Biochemist: The target is a thioredoxin domain-containing protein from Betaproteobacteria, and the sequence may be only one domain of it.

Target sequence: MSNRLMSNLLVACLCAEWCDTCRKYRPDFVALGQEFSQHRFVWIDIEDQGDLVIDIEIENFPTLLVAQGSRLLFAGTMLPHIGHLRRLLQTLDESAVPQVGELSPVELAAFHTLAAQLDRGKA

Biochemist: The binder is a nanobody of 125 residues, numbered sequentially along the chain rather than by an antibody scheme.

Starting binder sequence: QVQLQESGGGLVQAGGSLRLSCAASGGTISRYVMGWFRQAPGKEREFVAASRRRGGTTYYADSVRGRFTISRDNAKNTVYLEMNSLKPEDTAVYYCAAGRYFYNGRIPEGRVLFWGQGTQVTVSS

Computed backbone of the complex, before any changes:
Amino acid sequence: MSNRLMSNLLVACLCAEWCDTCRKYRPDFVALGQEFSQHRFVWIDIEDQGDLVIDIEIENFPTLLVAQGSRLLFAGTMLPHIGHLRRLLQTLDESAVPQVGELSPVELAAFHTLAAQLDRGKA
Amino acid sequence: QVQLQESGGGLVQAGGSLRLSCAASGGTISRYVMGWFRQAPGKEREFVAASRRRGGTTYYADSVRGRFTISRDNAKNTVYLEMNSLKPEDTAVYYCAAGRYFYNGRIPEGRVLFWGQGTQVTVSS
Repeated sequence: MSNRLMSNLLVACLCAEWCDTCRKYRPDFVALGQEFSQHRFVWIDIEDQGDLVIDIEIENFPTLLVAQGSRLLFAGTMLPHIGHLRRLLQTLDESAVPQVGELSPVELAAFHTLAAQLDRGKA
Repeated sequence: QVQLQESGGGLVQAGGSLRLSCAASGGTISRYVMGWFRQAPGKEREFVAASRRRGGTTYYADSVRGRFTISRDNAKNTVYLEMNSLKPEDTAVYYCAAGRYFYNGRIPEGRVLFWGQGTQVTVSS
């Protein structure tokens, strides 16, 4: 298990500054990014960066995207306790089945587009 | 600027039905989550129902689930609220609302982008 940790994942959190849950989650998200420095953690405020996420229909906060290049590994709402994201990152491997729930093809395409846009911004 | 105009309100007997419409202009509803709120005299405005931008999953307040149905027609730029089995406690001004996203299964009232002017629904006993 330990030798299966991935590297160079994109980990994006979609949240809103007005939301107390988001304000409490952000410090934990930043700290987790320091713990998993092999990954790129990105915080997105959906009102400040609305054009970037305009096609993603947010149903609750936080909404997470975990991707390896163009491959989605997780997309959707996550409970606002950082341990859930930590556990996800600790258990992902190269053979992991993507956790995208019941997202429609259109919803999946929106997350793919976001992942691609964030990847280009890194380059 | 999106403008929302409700219609279809009126007086109806308990157990009856009404269909509200919300016509949008100045923008397309396909870019918004759309919903309905209501405000009874002396009460705070409360969430009633909401529809995702592309349709599909809908959300309802517990007090109306099973009796009310929200739908949207993006081609007609219109949202509907079909209200069945109406009760006197459904008496309220009904407001159409447009928002950007959901939070906890509803459109957050403080983050509604555009409100309609409201339409009165009165349910007599």

Structural biologist: All the structures and rankings we discuss come from a structure prediction model; no assay has measured any of this binding.

Biochemist: Start with R111K, in CDR3 of the binder. It swaps one positively charged side chain for another. What happens?

Structural biologist: The mutant ranks worse than the starting design, which stays as the baseline. R111 packs against W18 of the target and forms a salt bridge with E47. K111 still packs against both residues, but the salt bridge is gone. Positive charge alone is apparently not enough to keep that contact.

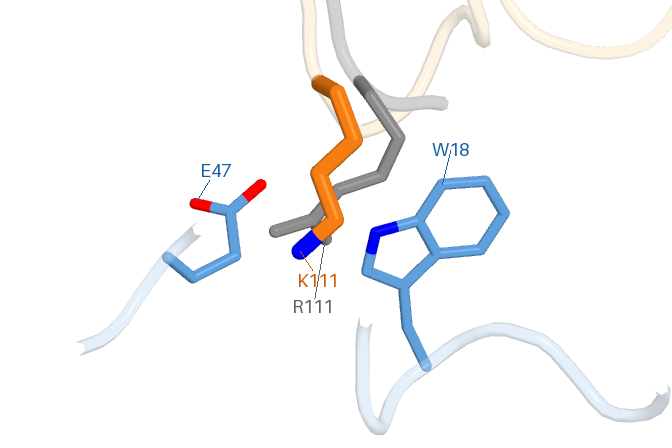
Close-up of R111K, with the old side chain in gray, the new one in orange and target residues W18 and E47 in blue. Only one of the repeated predictions is pictured each time, with dashes for its possible hydrogen bonds; only those that persist from model to model count as bonds in the text.

Biochemist: Next is F102I, also in CDR3. An aromatic ring gives way to a smaller, branched aliphatic side chain.

Structural biologist: Predicted binding is reduced, so F102 stays. In the baseline, F102 pairs backbone to backbone with I58 of the target and its side chain packs on E59. I102 keeps the backbone pairing but loses the packing. Nearby, Y101 no longer packs on F61, and N104 loses a hydrogen bond to N60. The smaller side chain probably covers less of the target.

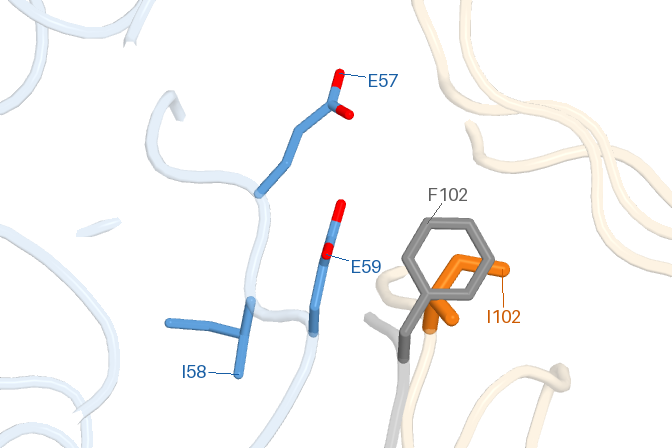
Close-up of F102I, with target residues E57, I58 and E59.

Biochemist: What if the side chain at that position is removed altogether, with F102G?

Structural biologist: That is predicted to be strongly deleterious, and the baseline is unchanged. The model no longer settles on a pose it trusts, so there are no reliable new contacts to compare with the old pairing to I58 and packing on E59. Glycine has no side chain to pack and makes the backbone more flexible, which may be why the loop loses its place.

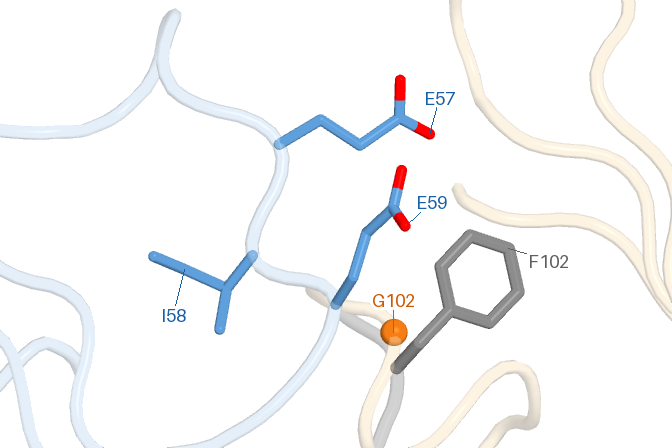
Close-up of F102G, with the variant laid onto the earlier design's pose and target residues E57, I58 and E59 shown.

Biochemist: One residue back in CDR3 is Y101. Does Y101W, a larger aromatic, do the same job?

Structural biologist: No, this mutant ranks worse and Y101 is kept. Y101 hydrogen-bonds to W18 and E47 and packs on W18, I46, E47, I58 and F61. W101 keeps the hydrogen bond to E47 and the packing on W18, I46 and I58, but loses the rest. Two neighbors also lose hydrogen bonds: R53 to the backbone of D55, and F102 to the backbone of I58. The bulkier ring may not fit without disturbing its surroundings.

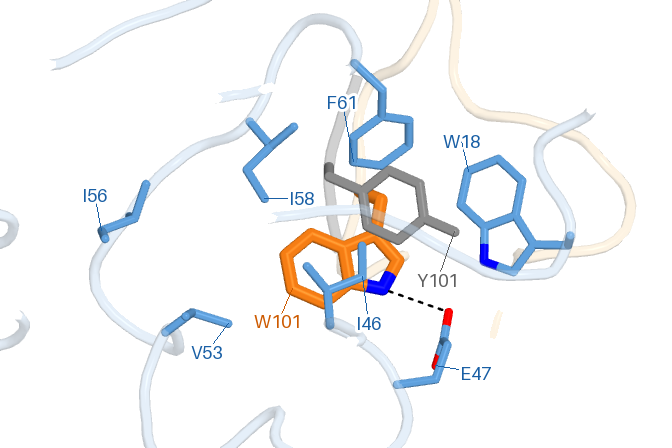
Close-up of Y101W, with target residues W18, I46, E47, V53, I56, I58 and F61.

Biochemist: N104 is further along CDR3. Consider N104I, a polar side chain replaced by a greasy one.

Structural biologist: The mutation is predicted to be deleterious, and it is not carried forward. N104 forms two kinds of hydrogen bond with N60 of the target, one of them through its own backbone. I104 has neither, and makes only slight contact with E59. Y101 also stops packing on F61. An aliphatic side chain cannot hydrogen-bond, so it is a poor partner for a polar asparagine.

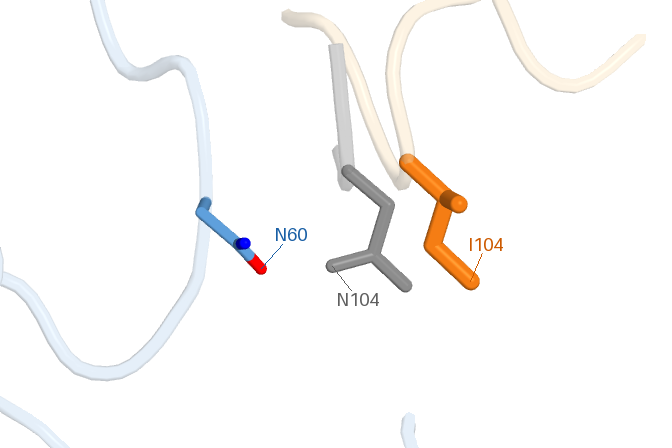
Close-up of N104I, with target residue N60.

Biochemist: Back to position 102, where E59 is close by. F102R puts a positive charge next to that acid.

Structural biologist: Even so, predicted binding is reduced, and F102 remains. R102 does form a salt bridge with E59, and R54 gains hydrogen bonds to the backbone of D55 and, through its own backbone, to E57. Against that, the backbone pairing with I58 is lost, along with Y59's hydrogen bond to E59 and Y101's packing on F61. The new charge pair does not appear to make up for those losses.

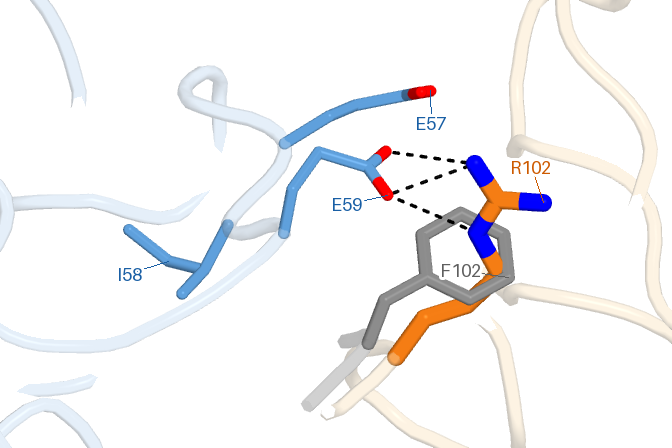
Close-up of F102R, with target residues E57, I58 and E59.

Biochemist: Y59 is in CDR2. Y59S keeps a hydroxyl but drops the aromatic ring.

Structural biologist: This mutant ranks far worse, and the baseline stands. Y59 hydrogen-bonds to E59 of the target. With S59, the model gives no pose it is confident in, so the fate of that bond cannot be read. Serine is much smaller, and it may simply be too short to reach the glutamate.

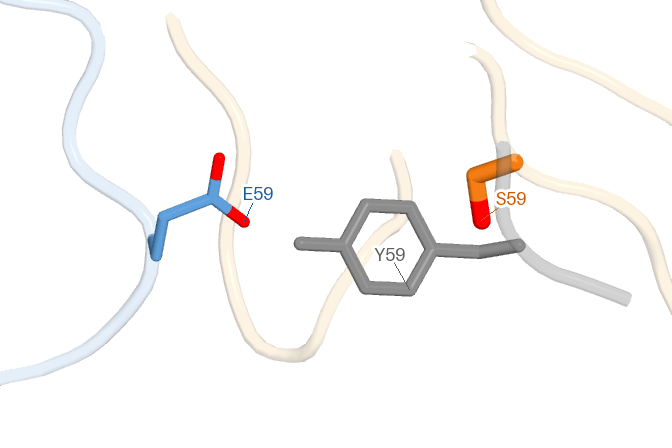
Close-up of Y59S, with target residue E59.

Biochemist: Also in CDR2 is R53K, another exchange of one positive side chain for another.

Structural biologist: Predicted binding is improved, and K53 becomes part of the baseline. R53 hydrogen-bonds to the backbone of I54 and D55, packs on D55 and E57, and uses its own backbone to bond to E57. K53 keeps the bond to I54's backbone, swaps D55's for I56's, and retains both the backbone bond to E57 and the packing there. Elsewhere in the binder, R31 now packs on I54 and forms a salt bridge with D55, while R100 packs on G50. The smaller lysine may leave room for R31 to approach.

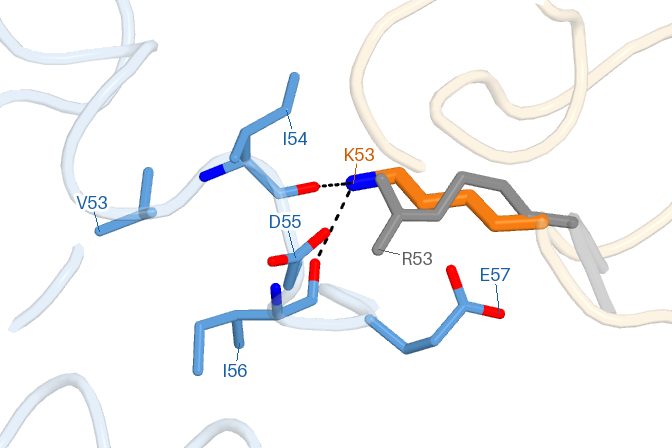
Close-up of R53K, with target residues V53, I54, D55, I56 and E57.

Biochemist: With K53 in place, take P108L in CDR3, a rigid proline replaced by a flexible aliphatic residue.

Structural biologist: Predicted binding is essentially unchanged, so P108 stays in the baseline. Both P108 and L108 pack on W18 of the target, and the only listed loss is Y101's packing on E47. Either nonpolar side chain seems able to rest against the tryptophan.

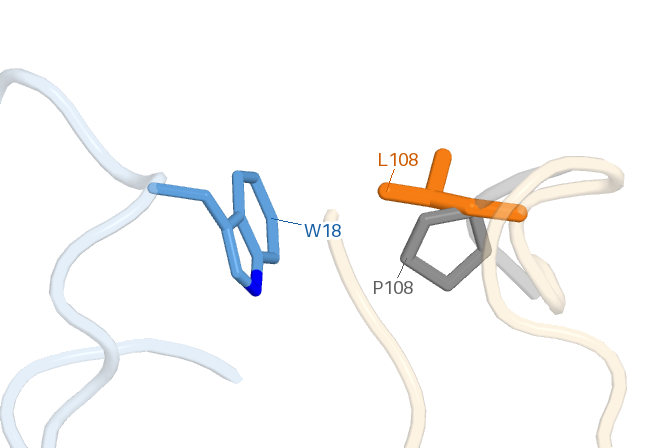
Close-up of P108L, with target residue W18.

Biochemist: Return to position 111 on this new baseline, now with R111H.

Structural biologist: The mutation is predicted to be neutral and is not adopted. In this baseline's model, R111 packs on W18 but shows no salt bridge with E47, unlike in the starting design. H111 also packs on W18, while Y103 loses its packing on N60. With no salt bridge to give up, the ring of histidine may be an adequate substitute here.

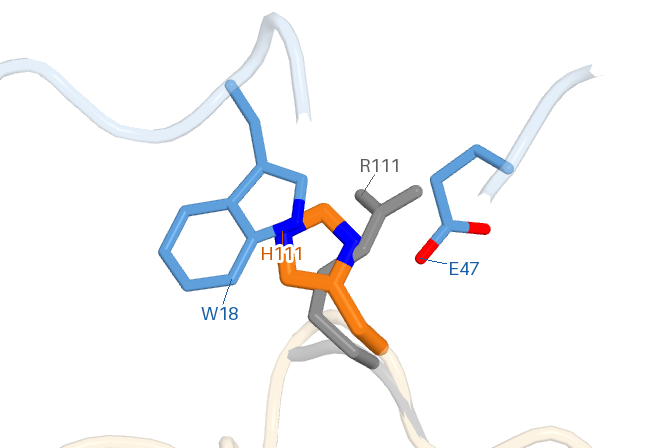
Close-up of R111H, with target residues W18 and E47.

Biochemist: Does F102G behave any differently now that K53 is present?

Structural biologist: It is still strongly deleterious by prediction, and F102 is retained. This time there is a pose to examine: G102 makes only marginal contact with I58 and E59, where F102 had its backbone pairing and side-chain packing. R100 gains packing on I54, but R54 loses a salt bridge with D55. The missing side chain again looks like the likeliest cause.

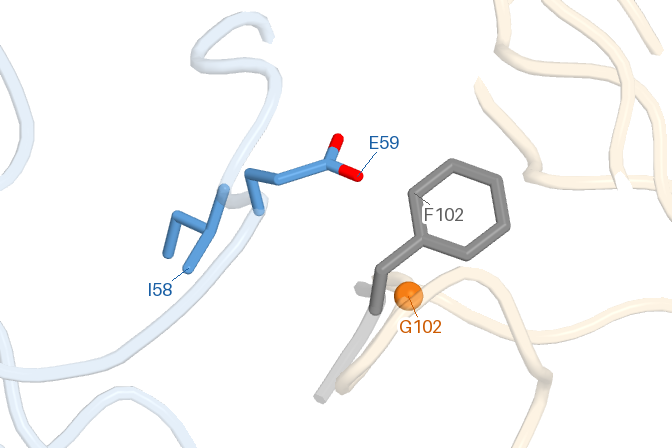
Close-up of F102G in the design carrying K53, with target residues I58 and E59.

Biochemist: And Y101W, against the same baseline?

Structural biologist: It ranks far worse, so Y101 stays. W101 still packs on W18, I46, E47 and I58, but the packing on F61 and both of tyrosine's hydrogen bonds, to W18 and E47, disappear. N104 loses a hydrogen bond to N60 as well. A large aromatic surface does not seem to replace what tyrosine offers in size and polarity together.

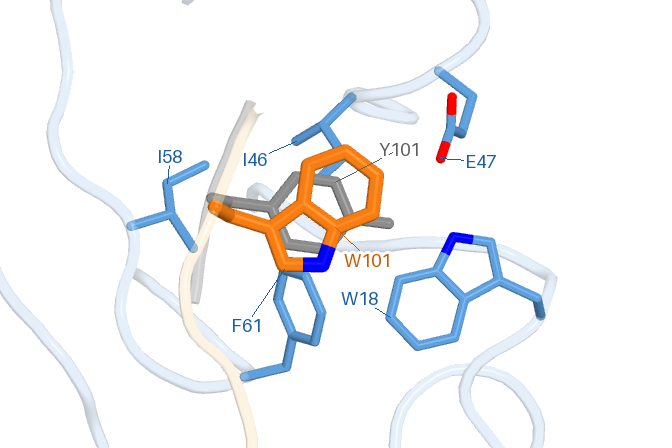
Close-up of Y101W in the design carrying K53, with target residues W18, I46, E47, I58 and F61.

Biochemist: F102Y is a gentler change: the ring stays and a hydroxyl is added.

Structural biologist: Gentle on paper, yet predicted binding is greatly reduced, and the baseline keeps F102. Y102 shows the same contacts as F102, pairing with the backbone of I58 and packing on E59. The contacts therefore don't explain the result. The added polar group may be unwelcome, but that is only a guess.

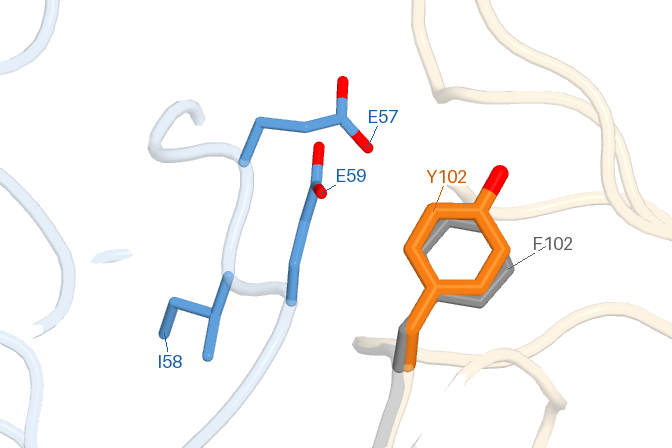
Close-up of F102Y, with target residues E57, I58 and E59.

Biochemist: In CDR2, R52N removes a positive charge in a region where the target has several acids.

Structural biologist: The mutation is predicted to be beneficial, and N52 joins K53 in the baseline. R52 packs on E57 and forms salt bridges with E59 and E107; N52 keeps only the packing. R54 gains a backbone hydrogen bond to E57 and N104 one to N60, while R54's salt bridge with D55 and R100's packing on G50 are lost. On contacts alone, losing two salt bridges would not suggest a gain, so the reason remains open.

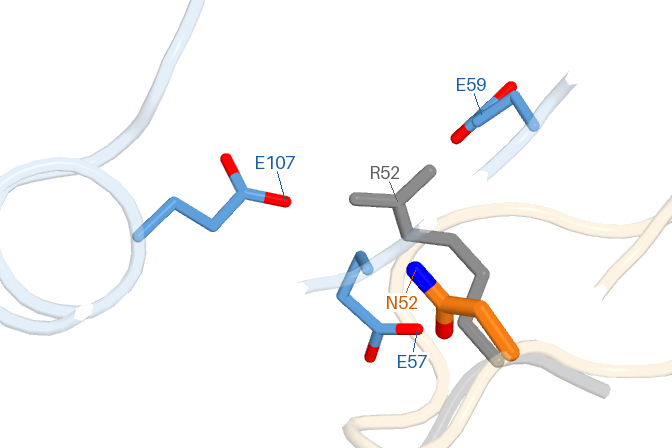
Close-up of R52N, with target residues E57, E59 and E107.

Biochemist: On the baseline with N52 and K53, try N104R, a long, charged side chain.

Structural biologist: Predicted binding drops sharply, and N104 is kept. N104 hydrogen-bonds to N60, including through its backbone. R104 has no such bond and only grazes T21, E59 and N60. Arginine can hydrogen-bond, so polarity is not what is missing; its size may be the difficulty.

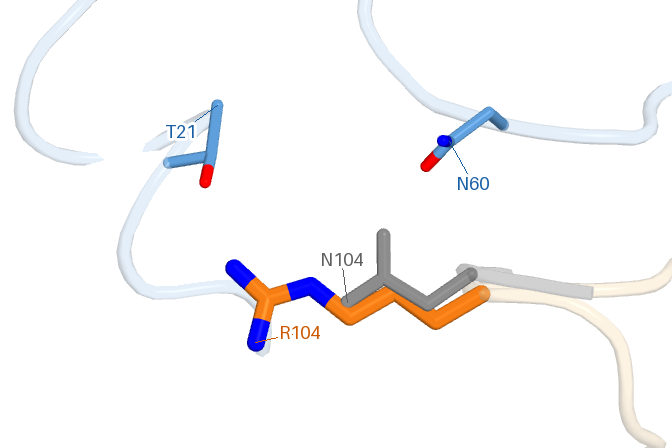
Close-up of N104R, with target residues T21 and N60.

Biochemist: Then N104S goes the other way, polar but smaller.

Structural biologist: It also ranks worse, though not by as much as the arginine, and the baseline holds. S104 touches E59 and N60 only lightly, with both of asparagine's hydrogen bonds to N60 gone. Serine is polar too, but probably too small to take asparagine's place.

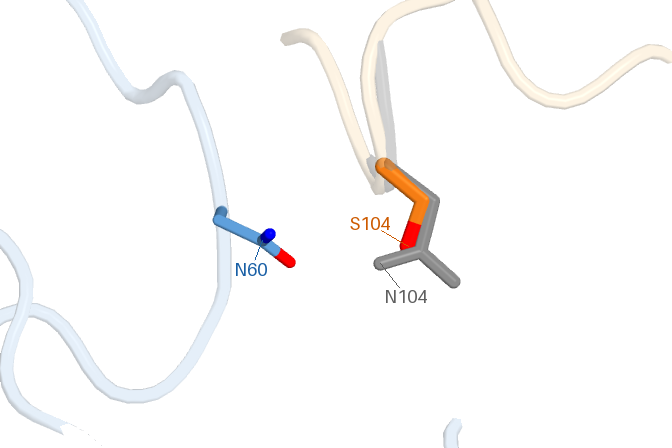
Close-up of N104S, with target residue N60.

Biochemist: Y101F isolates one feature, because it removes only the hydroxyl.

Structural biologist: Removing it is predicted to be highly deleterious, so tyrosine stays. Phenylalanine cannot make tyrosine's side-chain hydrogen bonds, and those to W18 and E47 vanish. F101 still packs on W18, I46 and I58, but no longer on E47 or F61, and N104 loses its backbone bond to N60. The hydroxyl seems to matter a great deal.

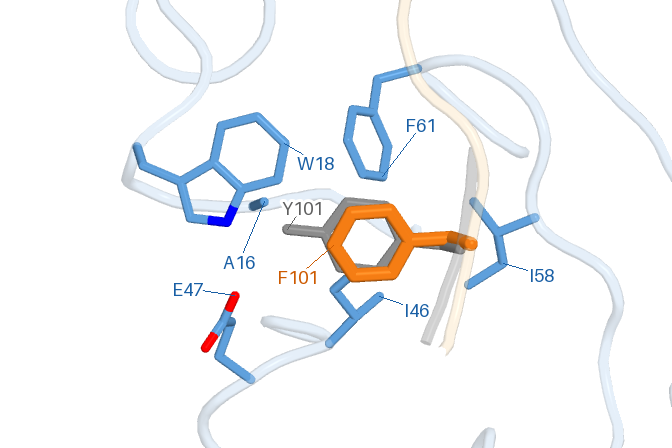
Close-up of Y101F, with target residues A16, W18, I46, E47, I58 and F61.

Biochemist: Last, R31K in CDR1, which again preserves the charge.

Structural biologist: Predicted binding is about the same, and R31 is left in place. Both R31 and K31 pack on I54 and form a salt bridge with D55. Either positive side chain appears to satisfy this spot.

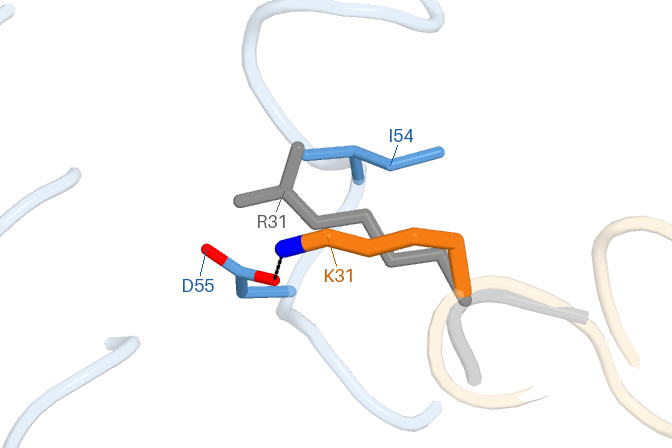
Close-up of R31K, with target residues I54 and D55.

Biochemist: So which design is the overall best?

Structural biologist: The one carrying R52N and R53K together. It ranks far better than the starting design, and its modelled interface is confident.

Final binder sequence: QVQLQESGGGLVQAGGSLRLSCAASGGTISRYVMGWFRQAPGKEREFVAASNKRGGTTYYADSVRGRFTISRDNAKNTVYLEMNSLKPEDTAVYYCAAGRYFYNGRIPEGRVLFWGQGTQVTVSS

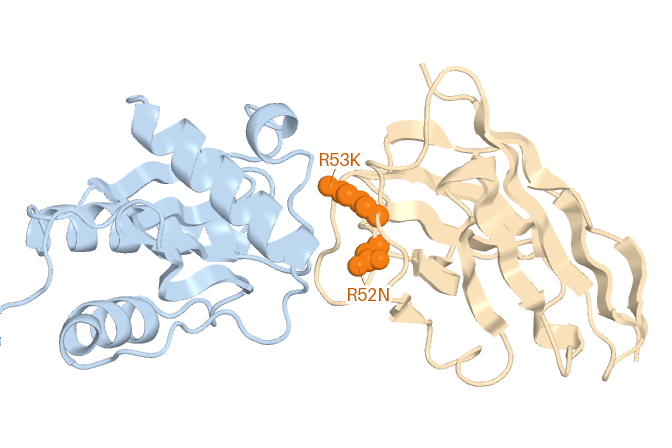
The whole final complex, with the target in pale blue, the binder in pale orange and the side chains that differ from the start as orange spheres.

Biochemist: What does this target want from a binder, then?

Structural biologist: The predictions favor a CDR3 built around three residues. Position 101 wants tyrosine, whose ring packs around W18, I46 and I58 while its hydroxyl bonds to W18 and E47; both phenylalanine and tryptophan rank worse. Position 102 wants phenylalanine beside I58 and E59. Isoleucine, glycine, arginine and even tyrosine all lose ground there, the last for no visible reason. Position 104 wants asparagine facing N60, and greasy, small or long replacements are best avoided.

Biochemist: And outside that core?

Structural biologist: In CDR2, Y59 faces E59 and should not be cut down to serine. Lysine is favored over arginine at 53, near the backbone of I54 and I56, and asparagine over arginine at 52. So more positive charge is not automatically better, even beside acids. Position 31 accepts either arginine or lysine near D55. Against W18, position 108 tolerates proline or leucine. Position 111 is less certain: lysine ranks worse on the starting design, while histidine is neutral once K53 is present, so the two results are not directly comparable.